Client: My target is an ArsR family transcriptional regulator from Actinomycetes: MPDVDVFTALANPTRREVLRLLREDGPHPVNRLAGRFDMRRPSFSEHLRLLKDAGLVTERRDGRERVYSLRAEPLHELAGWLAPYESFWSARLGDLAALLEAEDD

My starting design is an antibody Fv: VH: QVQLVQSGAEVKKPGSSVKVSCKASGGTFTSSSLNWVRQAPGQGLEWMGGIYTDEGYANYAQKFQGRVTITADKSTSTAYMELSSLRSEDTAVYYCARPLRERGIRTAALDVWGQGTTVTVSS VL: QSVLTQPPSASGTPGQRVTISCSGSSSNIGTPVVNWYQQLPGTAPKLLIYDDKKRPSGVPDRFSGSKSGTSASLAISGLQSEDEADYYCAAFDNSLDGWVFGGGIKLTVL

Here is the predicted structure of the unmutated complex.
């Protein structure tokens, strides 16, 4: 099966919201995750498949239920991609802070 | 901002059918489901069913299975609820409603409601 | 008869905190999320709380929702006369494969 890259997986707001729910509330049975969204169960299952193929969630059976957990390790790729841009913004904020402190003198 | 405008009040005889319309404006019709909830006089809210307007897939509350048909017409941005074999107990206000969409997320919570359509079943 | 059980009425005085309850089962409140609706006389219902505790834009923070086991609660702090309304809980029931509402509770502000 082809892997799904992290950027593709995060492009959809439903998938980002699933990750937020798992981060804030911990592991979820599939029915609880699905119940938060206005979509048919097969459509929601496809979102979970895309997240799983990107390595952003793991699935575990717990009796009759499938329980999904956040797996945040692939987000390092996103953080790496963003790092050069943060330097761009951080340098400008530092320049402003130094200017404001100099004017107080 | 989405608005839902429903068809006018109806007076029906027992055994007949009623078809209520719900027209969406000010938003994208296919971006969420459209649901029907009724309220008998002095009573609570009762979900009847809904339709995923982009797919045309309808689901119904078990109580109404076999008597209710929910359809959608994308070209007119209008959903319909038809209830057959009417009884006096079907006298109610019938609401259409659609879920909240928050920052591109389709939640399962009914946010936008139509004004309601009164259906009176009497002989 | 509602799948979700709410007391028929409650009351409070302005400024007080009231709690409105909703009881269900593991097939509805225990698994899926709970929503709350406010209905003023002669009007359509209004979404008050979704996803157990979230407030839509425009709903004041004195309204809060919580859920424990098979029970959910709506709390209203700083009660105001305009809060006099009917309040409904709603949840998806996995056994019925559909949405269910509580019977509603009439809140009177004295």
């Amino acid at each position: 099966m082809p892997d799904v890259d992290v950027f593709t997986a995060l492009a959809n707001p439903t998938r980002r919201e699933v990750l937020r729910l798992l981060r804030e509330d911990g592991p979820h049975p599939v029915n609880r995750l699905a119940g938060r969204f206005d979509m048919r169960r097969p459509s929601f299952s496809e979102h979970l498949r895309l997240l799983k193929d990107a390595g952003l969630v793991t699935e575990r059976r717990d009796g009759r239920e499938r329980v999904y957990s956040l797996r945040a390790e692939p987000l390092h790729e996103l953080a790496g991609w963003l790092a050069p841009y943060e330097s761009f913004w951080s340098a400008r904020l530092g320049d402003l802070a130094a200017l404001l402190e100099a004017e107080d003198d | 901002q989405v608005q839902l405008v429903q068809s006018g009040a109806e007076v029906k005889k027992p055994g007949s059918s009623v078809k209520v319309s719900c027209k969406a404006s000010g938003g994208t019709f296919t971006s969420s489901s459209l649901n029907w909830v009724r309220q008998a006089p002095g009573q609570g809210l009762e979900w009847m069913g809904g339709i995923y307007t982009d797919e045309g897939y309808a689901n119904y509350a078990q109580k109404f299975q076999g008597r209710v048909t929910i359809t959608a017409d994308k070209s007119t941005s209008t959903a319909y609820m038809e209830l057959s074999s009417l009884r006096s107990e079907d006298t109610a206000v019938y609401y259409c409603a659609r879920p909240l969409r928050e920052r591109g997320i389709r939640t399962a919570a009914l946010d936008v409601w139509g004004q309601g359509t009164t259906v009176t079943v009497s002989s | 008869q509602s799948v979700l059980t709410q007391p028929p009425s409650a009351s409070g005085t302005p400024g007080q905190r009231v709690t409105i309850s909703c009881s269900g089962s593991s097939s509805n409140i225990g698994t899926p999320v709970v929503n709350w609706y406010q209905q003023l006389p002669g009007t359509a219902p209004k979404l008050l709380i979704y996803d157990d505790k979230k407030r839509p834009s425009g709903v004041p923070d004195r309204f809060s929702g919580s859920k424990s086991g098979t029970s959910a609660s709506l709390a209203i702090s700083g009660l105001q006369s305009e809060d006099e309304a009917d309040y409904y809980c709603a949840a998806f029931d996995n056994s019925l494969d559909g949405w269910v509402f509580g019977g509603g509770i009439k809140l009177t502000v004295l």

How does it sit on the target?

Consultant: The structures and binding effects here are all computed predictions, with nothing measured experimentally. H: and L: mark the heavy and light chains, each numbered sequentially, and target residues have no prefix.

The heavy chain surrounds Asp38 with hydrogen bonds from H:Ser33, a salt bridge from H:Arg106, and contacts from H:Tyr52 and H:Pro99. In CDR-H2, H:Glu55 pairs with Arg40, which also rests against H:Tyr52 and H:Tyr57. CDR-H3 makes backbone hydrogen bonds to Arg36 and Asp38 and reaches across to Pro13, Glu17 and Phe37. The light chain leans on Arg36, while L:Lys54 pairs with Glu17. This design is our first reference, and each round is built on and compared with the best so far.

Client: What does L:D51F do?

Consultant: L:Asp51, in CDR-L2, lies against Arg36 and near the like charge of Glu17. The predicted effect is neutral, so the reference stays. Phenylalanine still touches Arg36, and H:Arg103 gains a salt bridge with Glu17. An acid seems dispensable at this position.

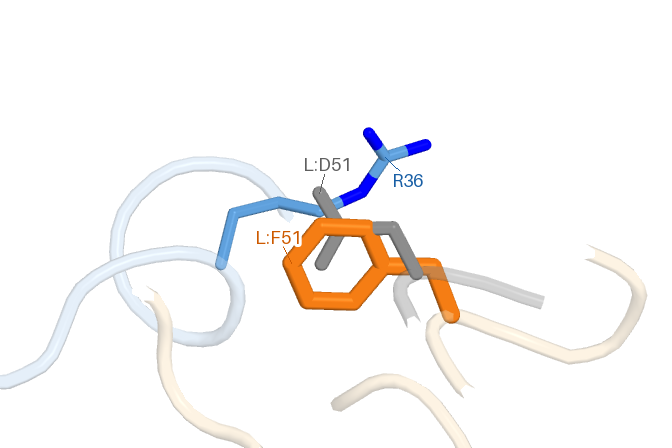
L:D51F beside Arg36, with the old side chain gray, the new one orange and the target blue. The close-ups each come from a single predicted structure, whose polar contacts are dashed; the text counts only contacts that most of the models share.

Client: How about H:E55V with L:D51G?

Consultant: H:Glu55 forms the salt bridge with Arg40, and L:Asp51 touches Arg36. Together the edits have a strongly negative predicted effect. The variant cannot be placed reliably on the target, so there are no new contacts to read. Losing the charge pair is a plausible cause, but glycine could contribute too.

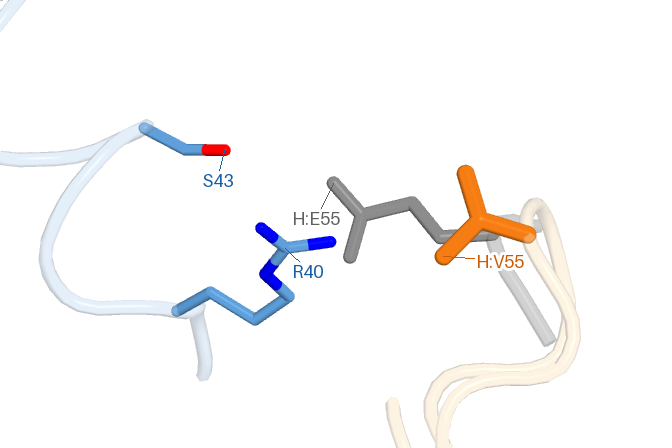
H:E55V near Arg40 and Ser43, with the variant laid onto the earlier design's pose.

Client: And H:I105V?

Consultant: H:Ile105, in CDR-H3, meets Pro13, Glu17 and Phe37. The predicted effect is positive, and this variant becomes the reference. Valine keeps those neighbours, while H:Arg103 now pairs with Glu17 and lies against Arg20, and L:Thr31 reaches Asn31. Being one carbon smaller, valine may let the loop settle more comfortably on the same patch.

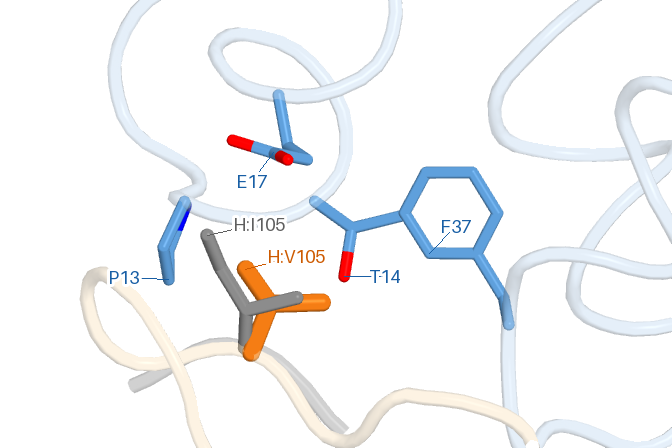
H:I105V among Pro13, Thr14, Glu17 and Phe37.

Client: What happens with H:Y57K and H:V105M together?

Consultant: H:Tyr57 rests on Arg40, and H:Val105 on Pro13, Glu17 and Phe37. This round comes out negative in the predictions. Lysine still touches Arg40, methionine trades Pro13 for Thr14, and H:Arg103 loses its bridge to Glu17. Either the positive charge beside Arg40 or the longer side chain in CDR-H3 could be responsible.

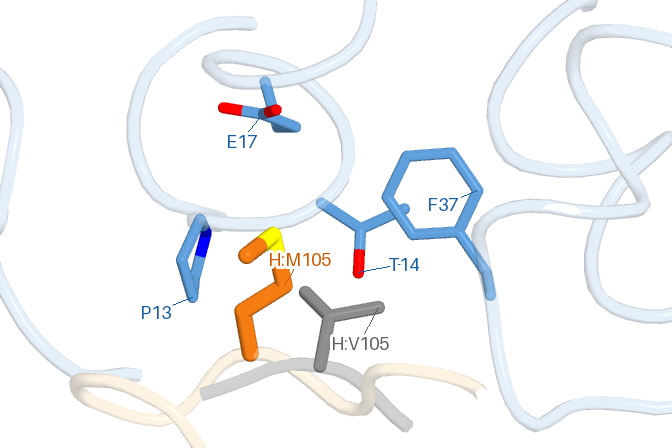
H:V105M with Pro13, Thr14, Glu17 and Phe37.

Client: What about H:Y57E?

Consultant: The tyrosine's partner is again Arg40. The predicted effect is about nil, and the tyrosine stays. Glutamate keeps the contact and adds a salt bridge, while H:Tyr52 gains a hydrogen bond to Asp38. Those gains may only offset the loss of the ring and the cost of drawing a charge out of water.

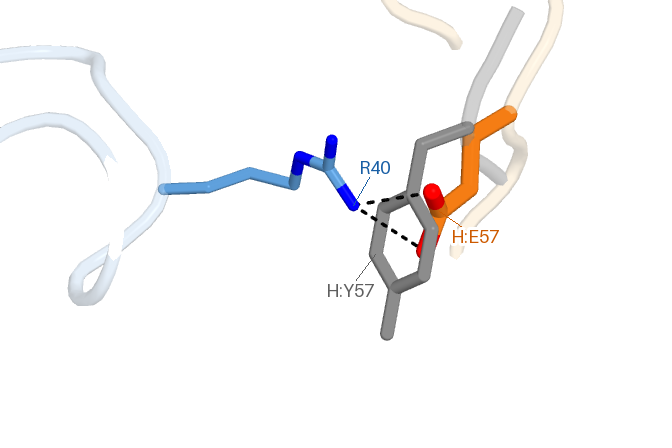
H:Y57E next to Arg40.

Client: How do H:G104I and L:V33T fare?

Consultant: H:Gly104, in CDR-H3, only grazes Pro13, and L:Val33, in CDR-L1, sits against Arg36. Their replacement has a large negative predicted effect. Isoleucine finds no lasting contact, though threonine stays on Arg36. H:Tyr52 comes off Asp38, and H:Arg103 leaves Glu17 and Arg20. The loop may need glycine's flexibility, but the round cannot separate the edits.

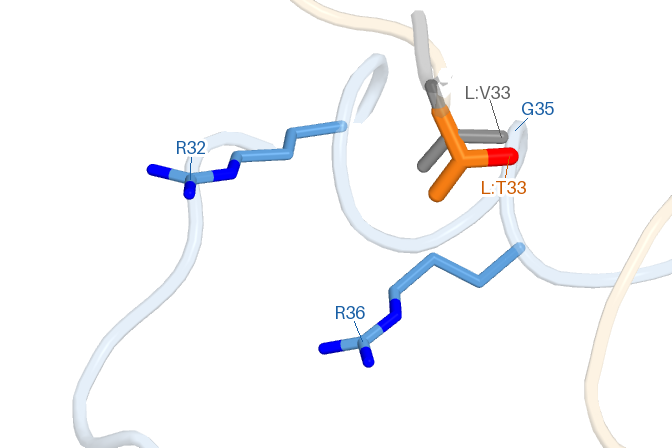
L:V33T near Arg32, Gly35 and Arg36.

Client: What of H:Y57F with H:R106K?

Consultant: H:Tyr57 touches Arg40, while H:Arg106, in CDR-H3, holds both the side chain and the backbone of Asp38. The predicted effect is negative. Phenylalanine preserves the Arg40 contact. Lysine stays against Asp38 and keeps the bond between backbones, but loses the salt bridge and the other hydrogen bond, making it the likelier cause.

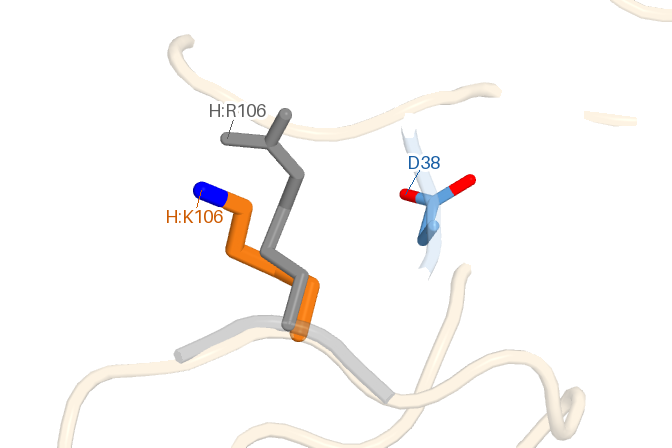
H:R106K beside Asp38.

Client: And H:R106K alone?

Consultant: The arginine starts with that same hold on Asp38, and the predicted effect is again negative. The same bonds disappear, so this edit is costly even without H:Y57F. Positive charge alone seems insufficient: arginine's flat guanidinium group can donate hydrogen bonds over a wider span than lysine's amine.

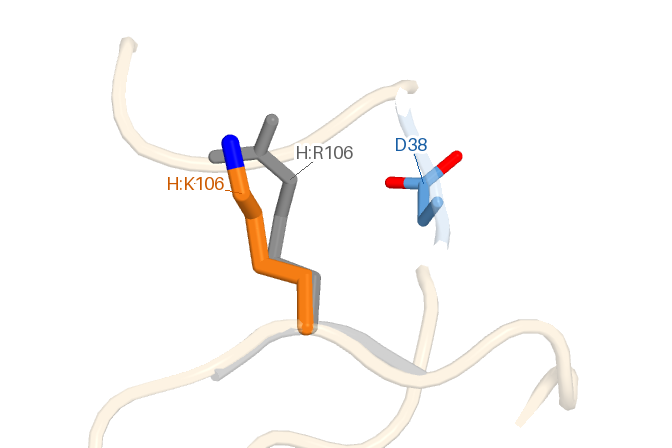
H:R106K as a single edit, with Asp38.

Client: What does H:E55M do?

Consultant: In this reference, H:Glu55 pairs with Arg40 and hydrogen-bonds to Ser43. The predicted effect is strongly negative. Methionine lies against Arg40 but makes neither polar interaction. Since its length is similar, the carboxylate is probably what matters, which also fits the round containing H:E55V.

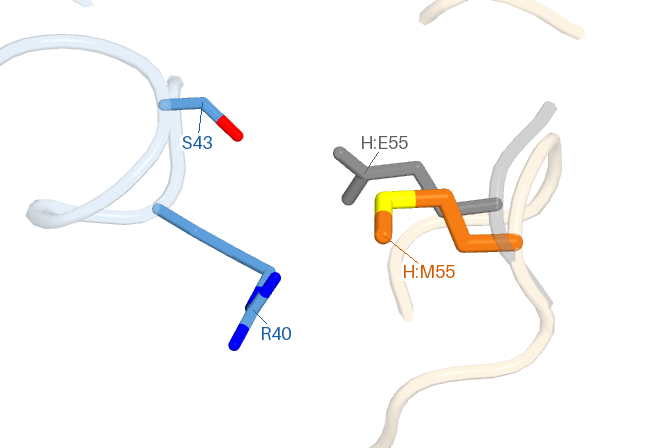
H:E55M with Arg40 and Ser43.

Client: How about H:S33N and H:Y52I?

Consultant: H:Ser33, in CDR-H1, hydrogen-bonds to Asp38, and H:Tyr52 spans Asp38, Met39 and Arg40. For this pair the prediction is negative. Asparagine still bonds to Asp38, but isoleucine reaches only Met39, and a salt bridge between L:Asp51 and Arg36 is lost. The missing ring may explain it, though neither edit is isolated.

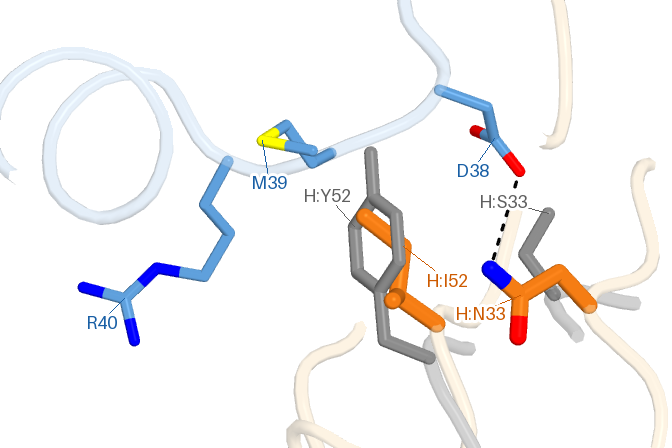
H:Y52I and H:S33N near Asp38, Met39 and Arg40.

Client: What happens with H:A108I?

Consultant: H:Ala108, in CDR-H3, touches Arg36 and Phe37, and its backbone bonds to that of Arg36. The edit has a negative predicted effect. Isoleucine adds contact with Gly35 but loses the backbone bond. Branching so close to the main chain may push the two backbones out of alignment.

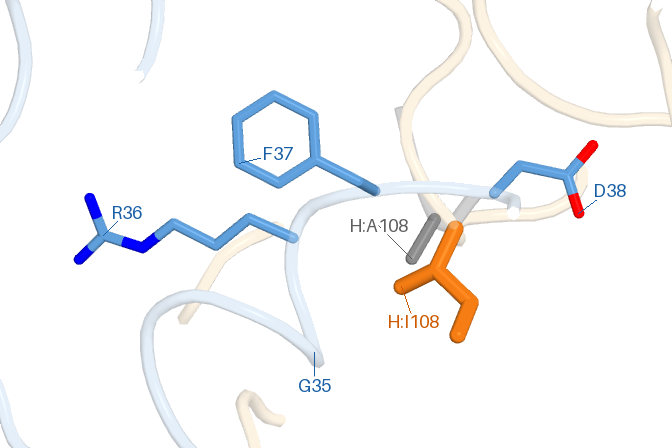
H:A108I with Gly35, Arg36, Phe37 and Asp38.

Client: And H:A108R?

Consultant: This replaces the same alanine, bonded to Arg36 and touching Phe37. Here the predicted effect is positive, so H:A108R joins H:I105V in the reference. Arginine keeps the backbone bond, lies along Gly35 through Asp38, hydrogen-bonds to the backbones of Phe37 and Met39, and forms a salt bridge with Asp38. L:Lys54 also ceases to crowd the like charge of Arg36. There seems to be room for a long side chain with a slim base and a tip that suits the loop's oxygens.

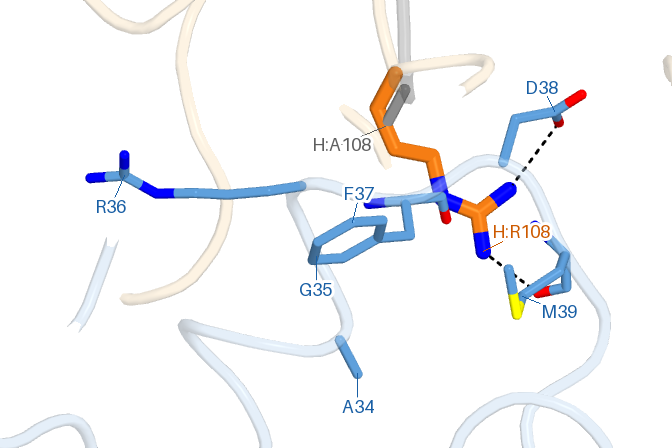
H:A108R along Ala34, Gly35, Arg36, Phe37, Asp38 and Met39.

Client: What does H:V105M do by itself?

Consultant: H:Val105 now rests on Pro13 and Phe37. The predicted effect is negative. Methionine touches Glu17 and Phe37 but gives up Pro13, as it did alongside H:Y57K. With valine also ahead of isoleucine, this patch appears to prefer a compact hydrophobic side chain.

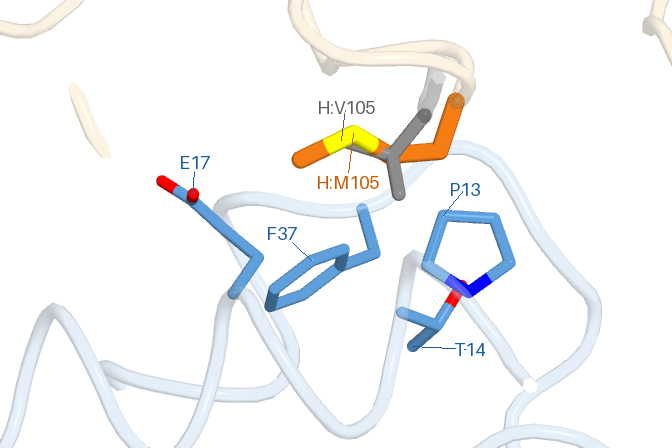
H:V105M among Pro13, Thr14, Glu17 and Phe37.

Client: What about H:Y52K with H:E102F?

Consultant: H:Tyr52 covers Asp38, Met39 and Arg40, whereas H:Glu102, in CDR-H3, has no consistent target contact. The result is a large negative predicted effect. Lysine pairs with Asp38 but leaves Arg40, and phenylalanine finds no partner. H:Glu55 exchanges its Arg40 salt bridge for a bond to that residue's backbone and contact with Met39. H:Arg106 gains a bond to the Asp38 backbone, while the backbone of H:Ser33 loses its bond to Asp38. Lysine may be upsetting the network, although an indirect effect of H:E102F remains possible.

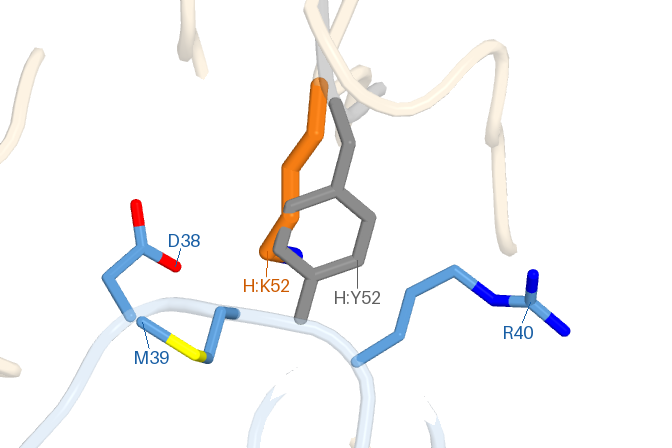
H:Y52K beside Asp38, Met39 and Arg40.

Client: How does H:P99R fare?

Consultant: H:Pro99 sits against Asp38 at the base of CDR-H3. The prediction is strongly negative. The new arginine pairs with Asp38, and H:Arg108 gains a bond to the Gly35 backbone, but the bridges from H:Glu55 to Arg40 and H:Arg103 to Glu17 both go. Asp38 is probably too crowded for another large partner, and proline may also help hold the loop's shape.

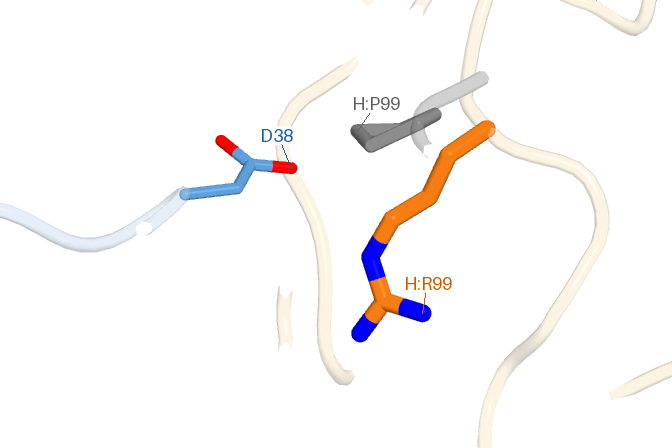
H:P99R next to Asp38.

Client: And H:S33Q?

Consultant: H:Ser33 bonds to Asp38 through both its backbone and its hydroxyl. Negative is the predicted verdict here. Glutamine retains only the backbone bond, and H:Tyr52 slips off Asp38. Its amide likely extends too far to stand in for serine's hydroxyl.

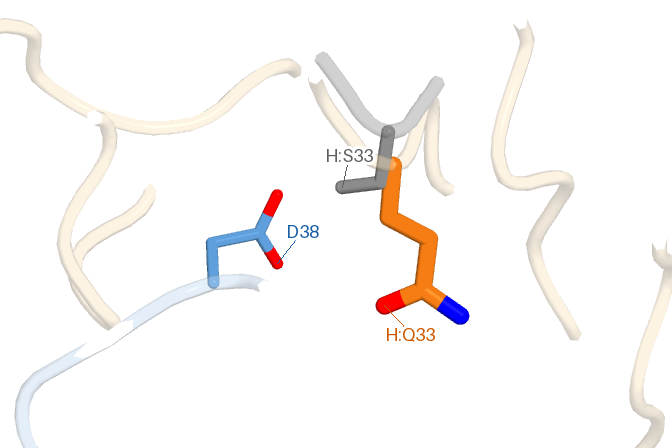
H:S33Q with Asp38.

Client: What do H:T107L and L:V33M do?

Consultant: H:Thr107, in CDR-H3, just brushes Arg36, Phe37 and Asp38, and L:Val33 lies on Arg36. The predicted effect is positive, and both edits enter the reference. Leucine remains at the fringe and methionine stays on Arg36, while L:Pro32 gains contact with Arg32 and L:Thr31 leaves Asn31. CDR-L1 may sit a little differently, but the contacts do not clearly explain the gain or show which edit supplies it.

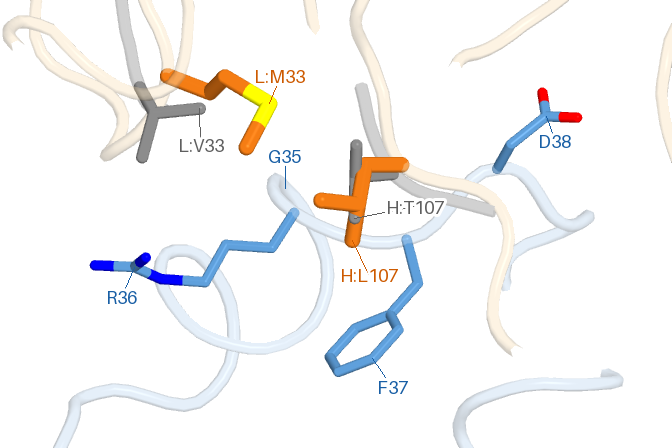
L:V33M and H:T107L near Gly35, Arg36, Phe37 and Asp38.

Client: Which design is best overall?

Consultant: The one carrying H:I105V, H:T107L, H:A108R and L:V33M. Relative to the start, its predicted effect on binding is strongly positive, and its interface is modelled with confidence. Its sequence is: VH: QVQLVQSGAEVKKPGSSVKVSCKASGGTFTSSSLNWVRQAPGQGLEWMGGIYTDEGYANYAQKFQGRVTITADKSTSTAYMELSSLRSEDTAVYYCARPLRERGVRLRALDVWGQGTTVTVSS VL: QSVLTQPPSASGTPGQRVTISCSGSSSNIGTPMVNWYQQLPGTAPKLLIYDDKKRPSGVPDRFSGSKSGTSASLAISGLQSEDEADYYCAAFDNSLDGWVFGGGIKLTVL

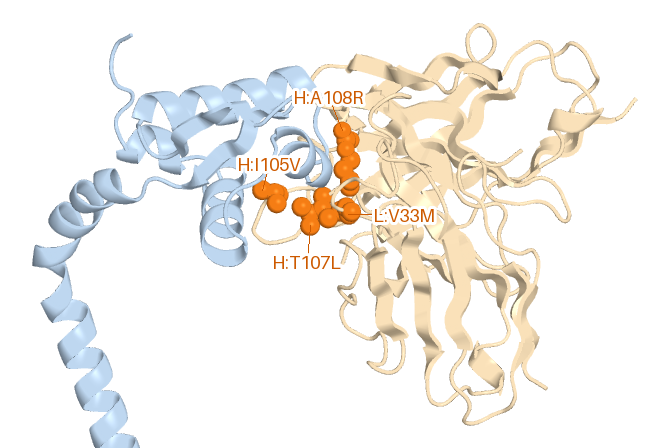
The whole final complex, with the target pale blue, the binder pale orange and the side chains that differ from the start as orange spheres.

Client: So what does this target want from a binder?

Consultant: The predictions favor a close polar fit around Arg36 through Arg40. Asp38 is the hub, served by the small hydroxyl of H:Ser33, by H:Pro99, and by H:Arg108, which bonds to the target's backbone as well. H:Arg106 is preferred over lysine, although in the final model the salt bridge belongs to H:Arg108. Arg40 calls for the acid of H:Glu55 and probably the broad ring of H:Tyr52. Pro13 and Phe37 suit the compact H:Val105, and the hydrophobic H:Leu107 and L:Met33 are favored as a pair. There is more latitude at H:Tyr57, which tolerates glutamate, and L:Asp51, which tolerates phenylalanine.

They disfavor removing the acid at H:Glu55, lengthening H:Ser33 or H:Val105, and putting a side chain that branches near the backbone in place of H:Arg108. Replacing H:Gly104 is suspect too, though it appears only in a paired edit. They also argue against forcing more positive charge onto Asp38 at the expense of the salt bridge to Arg40.